The binder covered a strand edge and the neighbouring helices and loops of OppF, an ATP-binding protein of oligopeptide transport from Actinomycetota. The starting design was a 65-residue minibinder, and each candidate was made from the current lead and compared with it. All structures and changes in binding described here were computed, and none was measured.

Target sequence: MFQDPATSFNPRLTIAECVAEPLIVHGRARSPQDARGRVDELLEAVQLPKAFGDRYPHELSGGQRQRASLARGLALEPSLLVADEPTSALDVSVQARVLELFAELQRELGFAALFISHDLAVVDLLADRIAVLYRGELVEEGTGAQVLGDPQHPYTQRLLASLPVPDPAEQAERRARLHALRAAERPAG

Starting binder: GEKPRLFSIDGKLFEMDEEEYELLEKVRKKRKKGPTAFVFADEEELSEEEIRKIIKQVLKSALRQ

Co-folded model of the target and the binder:
Amino acid sequence: MFQDPATSFNPRLTIAECVAEPLIVHGRARSPQDARGRVDELLEAVQLPKAFGDRYPHELSGGQRQRASLARGLALEPSLLVADEPTSALDVSVQARVLELFAELQRELGFAALFISHDLAVVDLLADRIAVLYRGELVEEGTGAQVLGDPQHPYTQRLLASLPVPDPAEQAERRARLHALRAAERPAG
Amino acid sequence: GEKPRLFSIDGKLFEMDEEEYELLEKVRKKRKKGPTAFVFADEEELSEEEIRKIIKQVLKSALRQ
Repeated sequence: MFQDPATSFNPRLTIAECVAEPLIVHGRARSPQDARGRVDELLEAVQLPKAFGDRYPHELSGGQRQRASLARGLALEPSLLVADEPTSALDVSVQARVLELFAELQRELGFAALFISHDLAVVDLLADRIAVLYRGELVEEGTGAQVLGDPQHPYTQRLLASLPVPDPAEQAERRARLHALRAAERPAG
Repeated sequence: GEKPRLFSIDGKLFEMDEEEYELLEKVRKKRKKGPTAFVFADEEELSEEEIRKIIKQVLKSALRQ
């Protein structure tokens, strides 16, 4: 039994075994060998070399483990992906690449996404809508512009006042890049 | 083109209950293109039960707008 879902790779299993787990548990494969073709596809989809399937979790960087976690999360083609602090341990350049991967995967696979994050600048770049929770309760919700530009709840106002002001040029560039990725989305099948 | 009734939390998969699935599908139909993405600013370490509550709250809120 895993102790912490956010860090849920079993360190005694290879990446391929970890990514195959959902397929085996849900009866889509009998063993990691049976699942390996699908695992290879998933690893390639998250831009990891297929050979990384033979590595253990500690042999991957934080960004590589995040990509592998995405591959596992997408193995059964879920309708909704929840990512808890997906970029919090990553530097800015790695964060940008992971977010671009999320956008590309959403375009390709069509899943809805729910990111849980403390970084409101990153949240504004990805989310159609922002929701603010305080002590487990939803205290504010709206578009990025509404929540970030005109916060109504005292907690939201304090949260925004305590954050560094994002560089407008960098934010505009990130938004334009993500917008271009989303605009390339193909029609559903 | 199948869309299984599953959601993933940090790589762990769960079956959607009927309410979660109906809410998600209503939100997806209300939007013209692409999947819906919602983001929370929150404190650390939410349980599955807490995340399910948040999902339902956010989806219900999205339908009101």

The first candidate was P35T+F38Y. Binder Pro35 had grazed target Gln106, and Phe38 had grazed Phe115 and Arg129. So modified, the binder was predicted to bind about as before. Thr35 gained backbone hydrogen bonds, and Tyr38 packed on target Phe115, Ser117 and Val123, to no evident benefit.

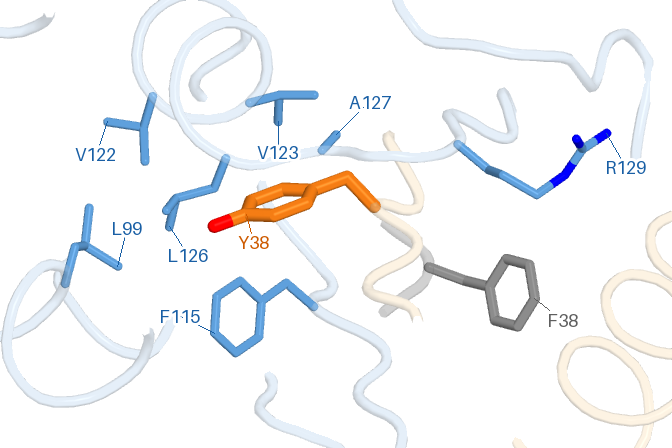
F38Y near target Phe115, Val123 and Arg129, with the old side chain gray, the new one orange and target residues blue. Here and below, any dashes link polar atoms that lie close in one sampled model; a bond that most other predictions lack is treated as absent in the text.

With F40Y, at a residue in faint contact with target Ser117, Ala131 and Leu133, the modelled association seemed to hold. Tyrosine packed on target His118 and Leu159, but its hydroxyl apparently added little.

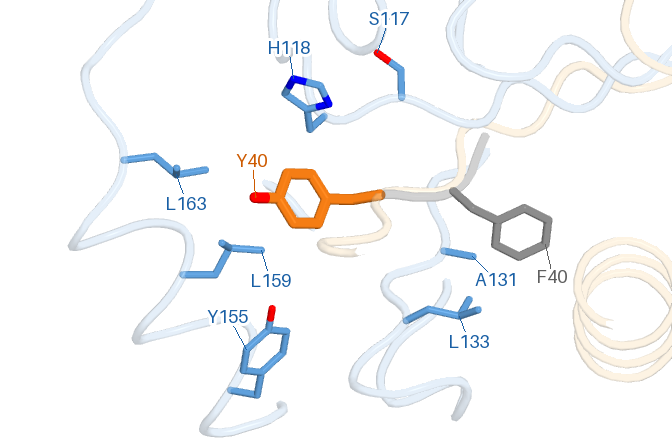
F40Y near target His118, Leu133 and Leu159.

E2K+F7V changed binder Glu2, which had no steady partner, and Phe7, which rested on target Leu80. Predicted affinity was essentially unchanged. Lys2 stayed free and Val7 still met Leu80, suggesting that this contact did not require a ring.

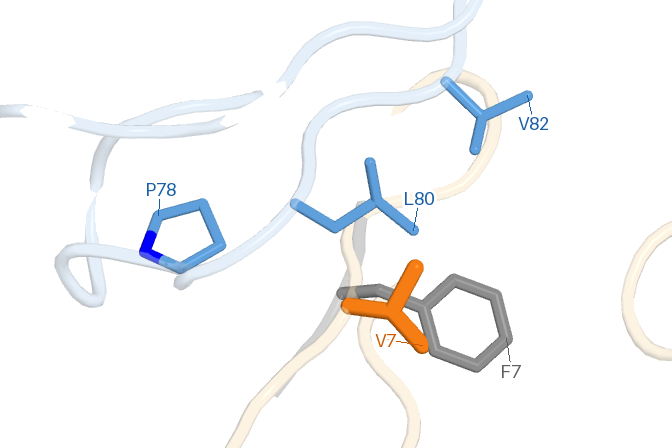
F7V near target Pro78, Leu80 and Val82.

P35S+Q65Y replaced the loosely engaged Pro35 and the binder's terminal Gln65, which hydrogen-bonded to target Arg129 and Glu141. The pair had no clear effect on predicted binding. Ser35 remained peripheral and Tyr65 packed on Glu141, so the lost hydrogen bonds were probably dispensable.

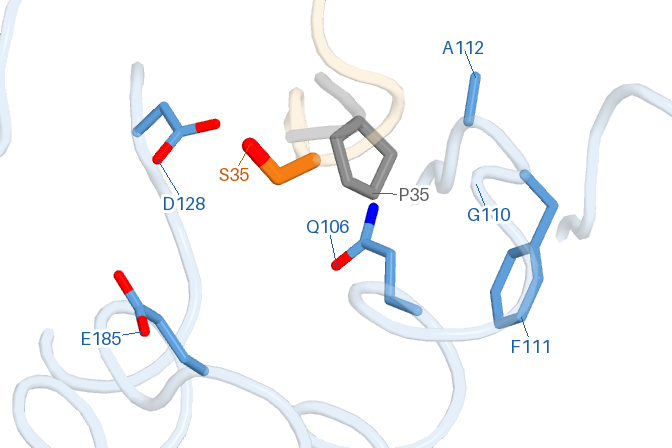
P35S near target Gln106, Phe111 and Asp128.

K3I, at a lysine that only brushed target Ser79, was computed to be neutral. Isoleucine found no lasting contact.

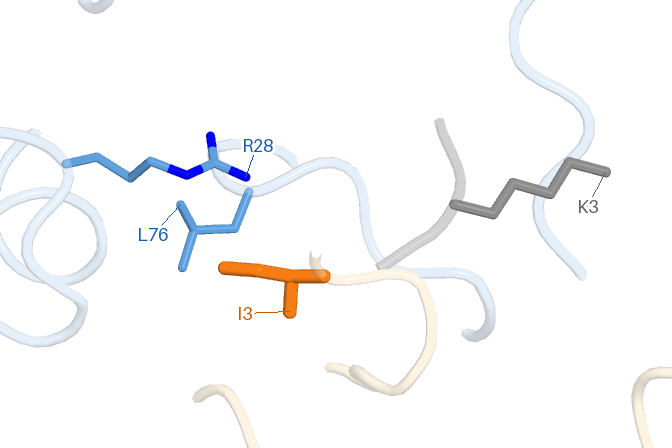
K3I near target Arg28 and Leu76.

A41L+Q65H altered Gln65 again, along with Ala41, which lay lightly against target Ser117 and Leu133. The binder was predicted to be on par with the current lead. Leu41 packed on target Ile116 and Leu133, and His65 on Arg129, but binder Ile51 left target Val82, perhaps offsetting the gains.

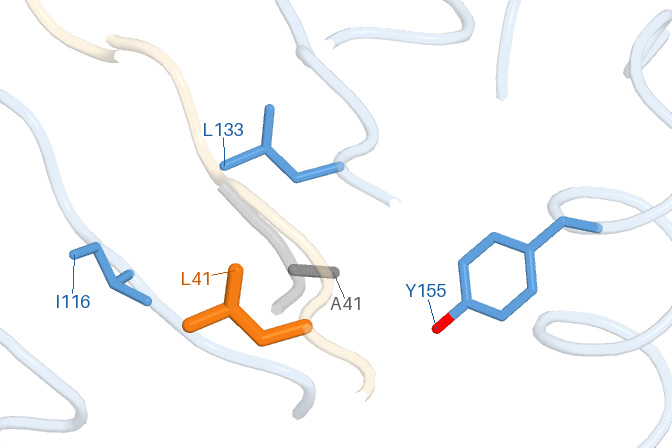
A41L near target Ile116, Leu133 and Tyr155.

In L6Y+R31Y, the outgoing Leu6 had packed on target Leu76 and Pro78, and Arg31 had formed a salt bridge with target Asp128 while lying near Arg129. The binder was now predicted to bind more readily and became the current lead. Tyr6 reached target His26, whereas Tyr31 scarcely met Arg129. Ring packing against histidine or relief of charge repulsion may have helped, though the two could not be separated.

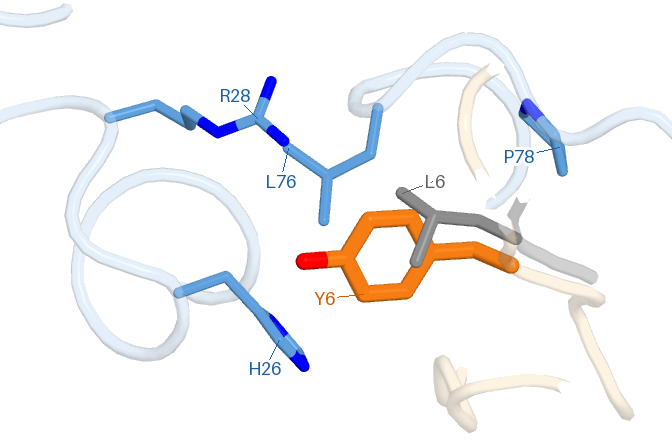
L6Y near target His26, Leu76 and Pro78.

With A37N, where alanine paired through its backbone with target Ala113 and Phe115, the computed association seemed steady. Asparagine kept that pairing and added no side-chain contact.

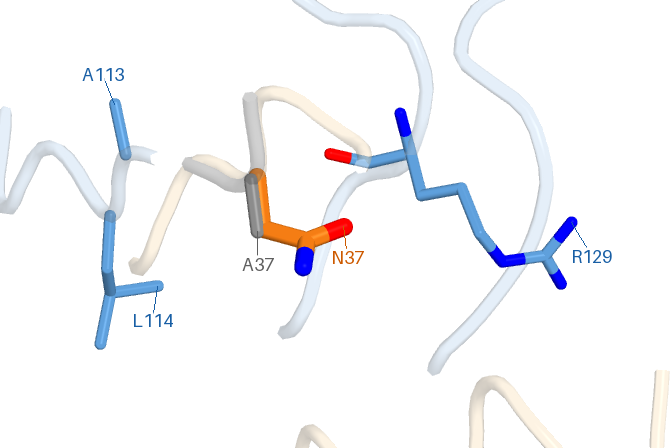
A37N near target Ala113, Leu114 and Arg129.

F40L+D42S replaced Phe40, by then packed among target His118, Val123, Leu159 and their neighbours, and Asp42, which skimmed Tyr155. A gain in affinity was predicted, and both mutations were carried forward. The pose shifted. Leu40 paired its backbone with target Phe115 and Ser117 and packed on Ile116, Ala131 and Leu133, while Ser42 paired with Ser117. The binder's third strand had apparently found a more favorable register, though neither mutation could be credited alone.

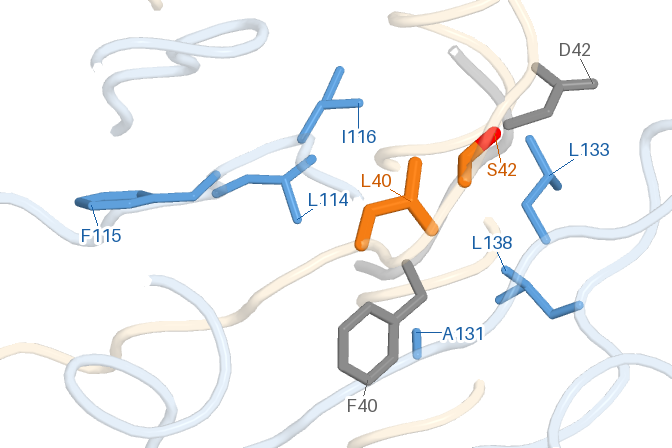
F40L+D42S near target Ile116, Ala131 and Leu133.

D10K+L24R altered Asp10, which hydrogen-bonded to the target backbone at Val82 and Asp84 despite sharing the latter's charge, and Leu24, which packed on target Ser79. The pair greatly impaired predicted binding. Lys10 made a salt bridge with Asp84 but lost those hydrogen bonds, and as Arg24 bonded to Ser79, binder Arg28 released target Gly110. The displaced bonds may have been worth more than the new charge pair.

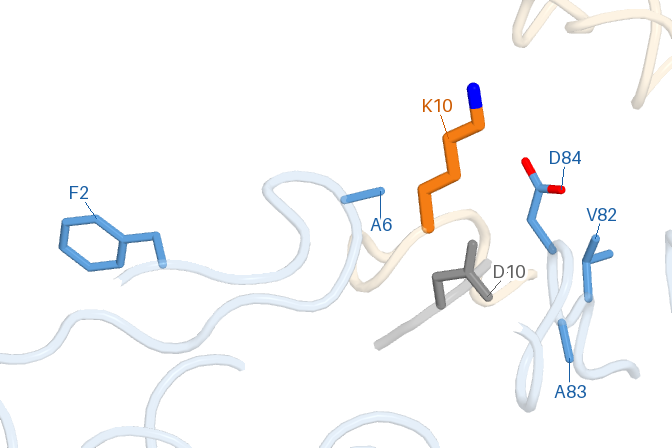
D10K near target Val82, Ala83 and Asp84.

T36L+A37N changed Thr36, whose backbone bonded to target Gln106 and Ala113, and Ala37, now paired with Asp128 and Arg129. This was an upgrade to predicted binding and became the current lead. Leu36 packed on Asp128, while Asn37 hydrogen-bonded to Gln106 and the backbone of Leu126 and packed on Phe115. The shifted register had plausibly given the previously neutral asparagine partners for its amide, although Leu36 may also have contributed.

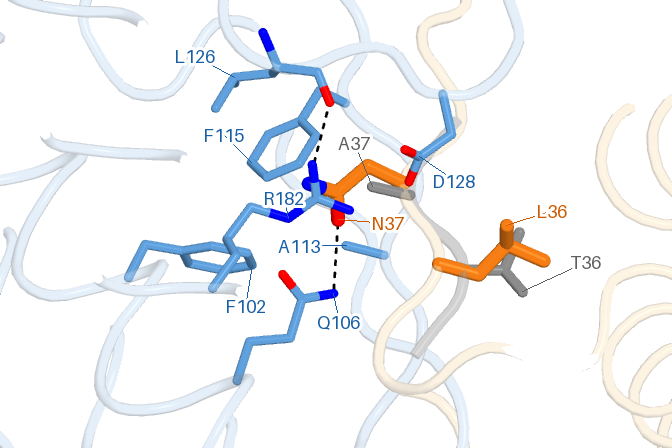
T36L+A37N near target Gln106, Phe115, Leu126 and Asp128.

L13Q+E45Q replaced Leu13, packed on target Pro22, Leu76 and Pro78, and Glu45, just within reach of target Phe2. The candidate was predicted to match the current lead. Gln13 kept much of the packing and bonded to the target backbone at Arg72 and Leu76, possibly compensating for its polarity. Gln45 settled on Phe2.

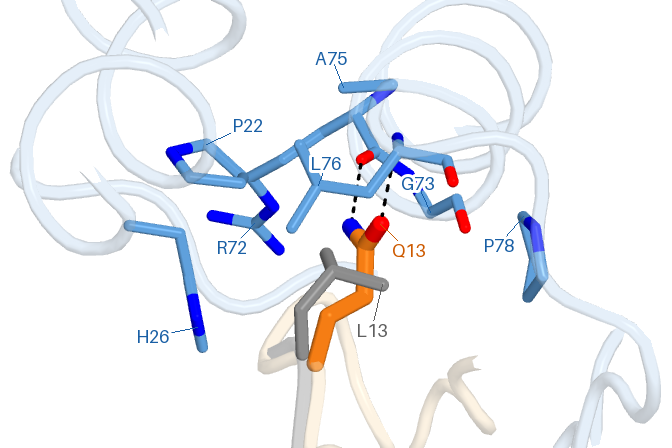
L13Q near target Pro22, Arg72 and Leu76.

S8W+R28L removed side chains that hydrogen-bonded to the target backbone, Ser8 at Gly73 and Arg28 at Ser79 and Gly110. The binder was then predicted to bind less readily. Trp8 packed on target Arg72, Gly73 and Leu81, Leu28 only grazed Ala112, and binder Asp10 lost its backbone partners. Packing seemingly could not replace these polar anchors.

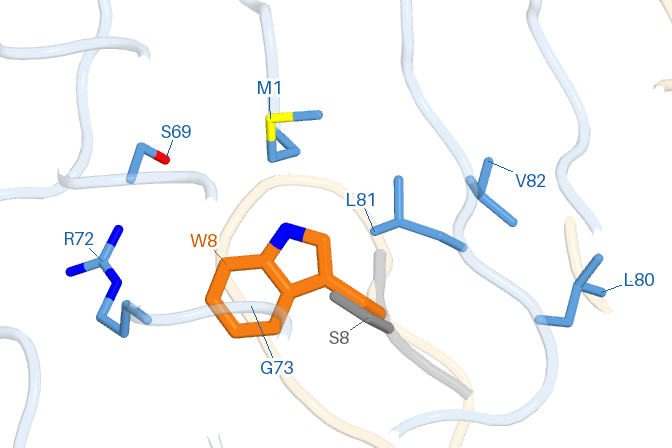
S8W near target Arg72, Gly73 and Leu81.

With L36I+F38V, where Leu36 had packed on target Asp128 and Phe38 on Leu114 and Arg129, the modelled association seemed to deteriorate. Both new residues kept the same partners, so the contacts did not explain the decline. Valine may simply have buried less surface.

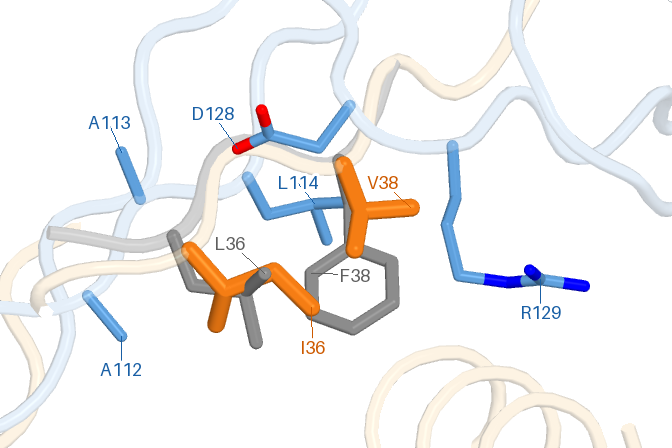
L36I+F38V near target Leu114, Asp128 and Arg129.

F7I revisited the phenylalanine lying on target Leu80. It brought a predicted gain in affinity and was retained. Isoleucine packed on both Leu80 and Val82. Its branched shape probably suited this aliphatic strand better than a ring, with reach that the shorter valine had lacked in an earlier background.

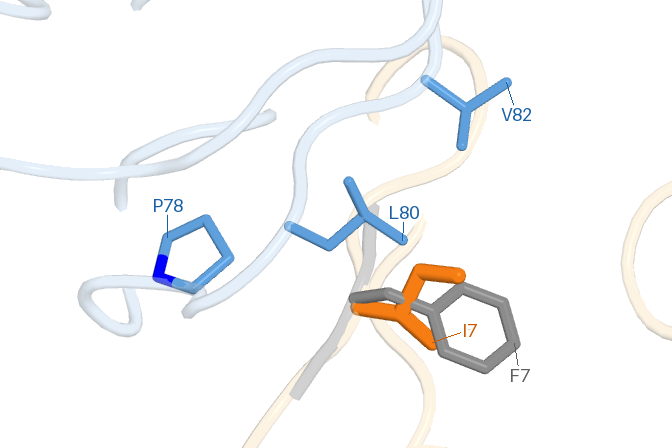
F7I near target Leu80 and Val82.

L36K+L40W replaced Leu36, paired with target Ala113, and Leu40, seated on Ile116, Ala131 and Leu133. The pair impaired predicted binding. Lys36 lay on target Gln106 without the pairing, and Trp40 kept only marginal contacts. The indole may have been too bulky for the leucine's site, although either mutation could have loosened the strand.

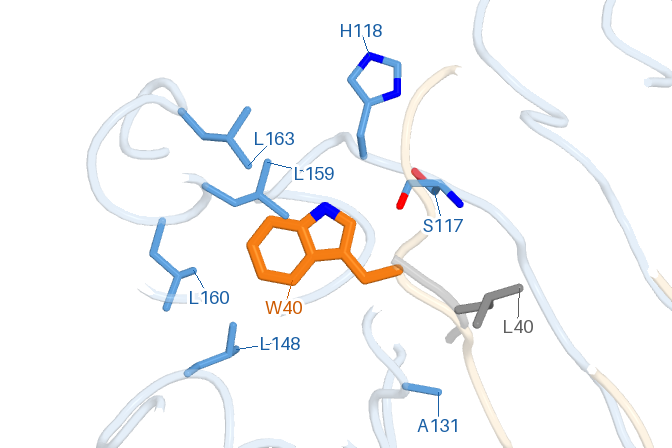
L40W near target Ser117, His118, Ala131 and Leu159.

Y6L+E44K changed Tyr6, packed on target His26, Leu76 and Pro78, and Glu44, which packed on target Leu133 and Arg135 and bonded to the backbone of Arg135 and Gly136. The computed result was a downgrade to binding. Leu6 lost His26, and Lys44 lost all steady contact, perhaps repelled by Arg135. Either loss could have been responsible.

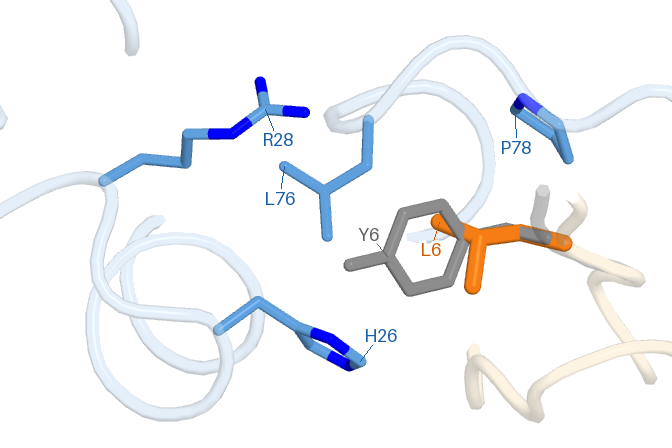
Y6L near target His26, Leu76 and Pro78.

The best design overall was therefore the F7I candidate, carrying L6Y+F7I+R31Y+T36L+A37N+F40L+D42S. It was predicted to bind far better than the starting design, and its interface was modelled with confidence.

Final binder: GEKPRYISIDGKLFEMDEEEYELLEKVRKKYKKGPLNFVLASEEELSEEEIRKIIKQVLKSALRQ

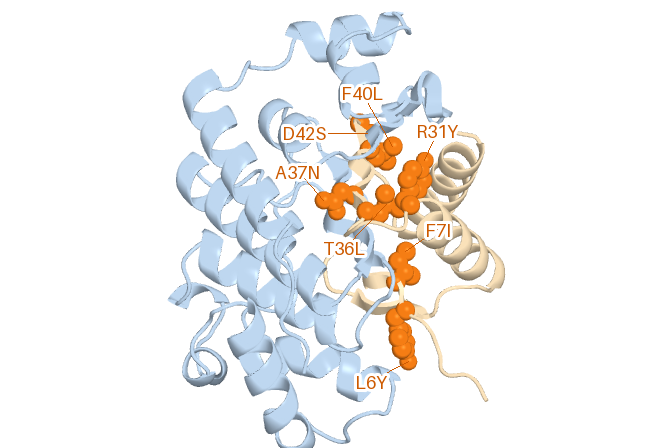
The final complex, with the target pale blue, the binder pale orange and side chains that differ from the start as orange spheres.

Taken together, the predictions favored a binder that joined the target's sheet through two strands. Binder positions 6 to 10 followed target Ser79 to Asp84, with an aromatic residue at 6 reaching His26, isoleucine at 7 over Leu80 and Val82, and small polar residues at 8 and 10 bonding to the backbone. Positions 36 to 41 ran between target Ala113 to Ser117 and Asp128 to Leu133. There the favored set was leucine at 36, an amide at 37 for Gln106 and Leu126, phenylalanine at 38 and leucine at 40, followed by serine at 42. Arg28 and Glu44 of the binder supplied further bonds to the target backbone.

Binder positions 2, 3, 13, 35, 45 and 65 tolerated the changes tried. The predictions argued against tryptophan at 8 or 40, positive charge at 10, 24, 36 or 44, leucine at 28, and β-branched residues at 36 and 38, with the caution that each was tested alongside another mutation. More generally, they disfavored trading established hydrogen bonds to the target backbone for extra bulk or a new salt bridge.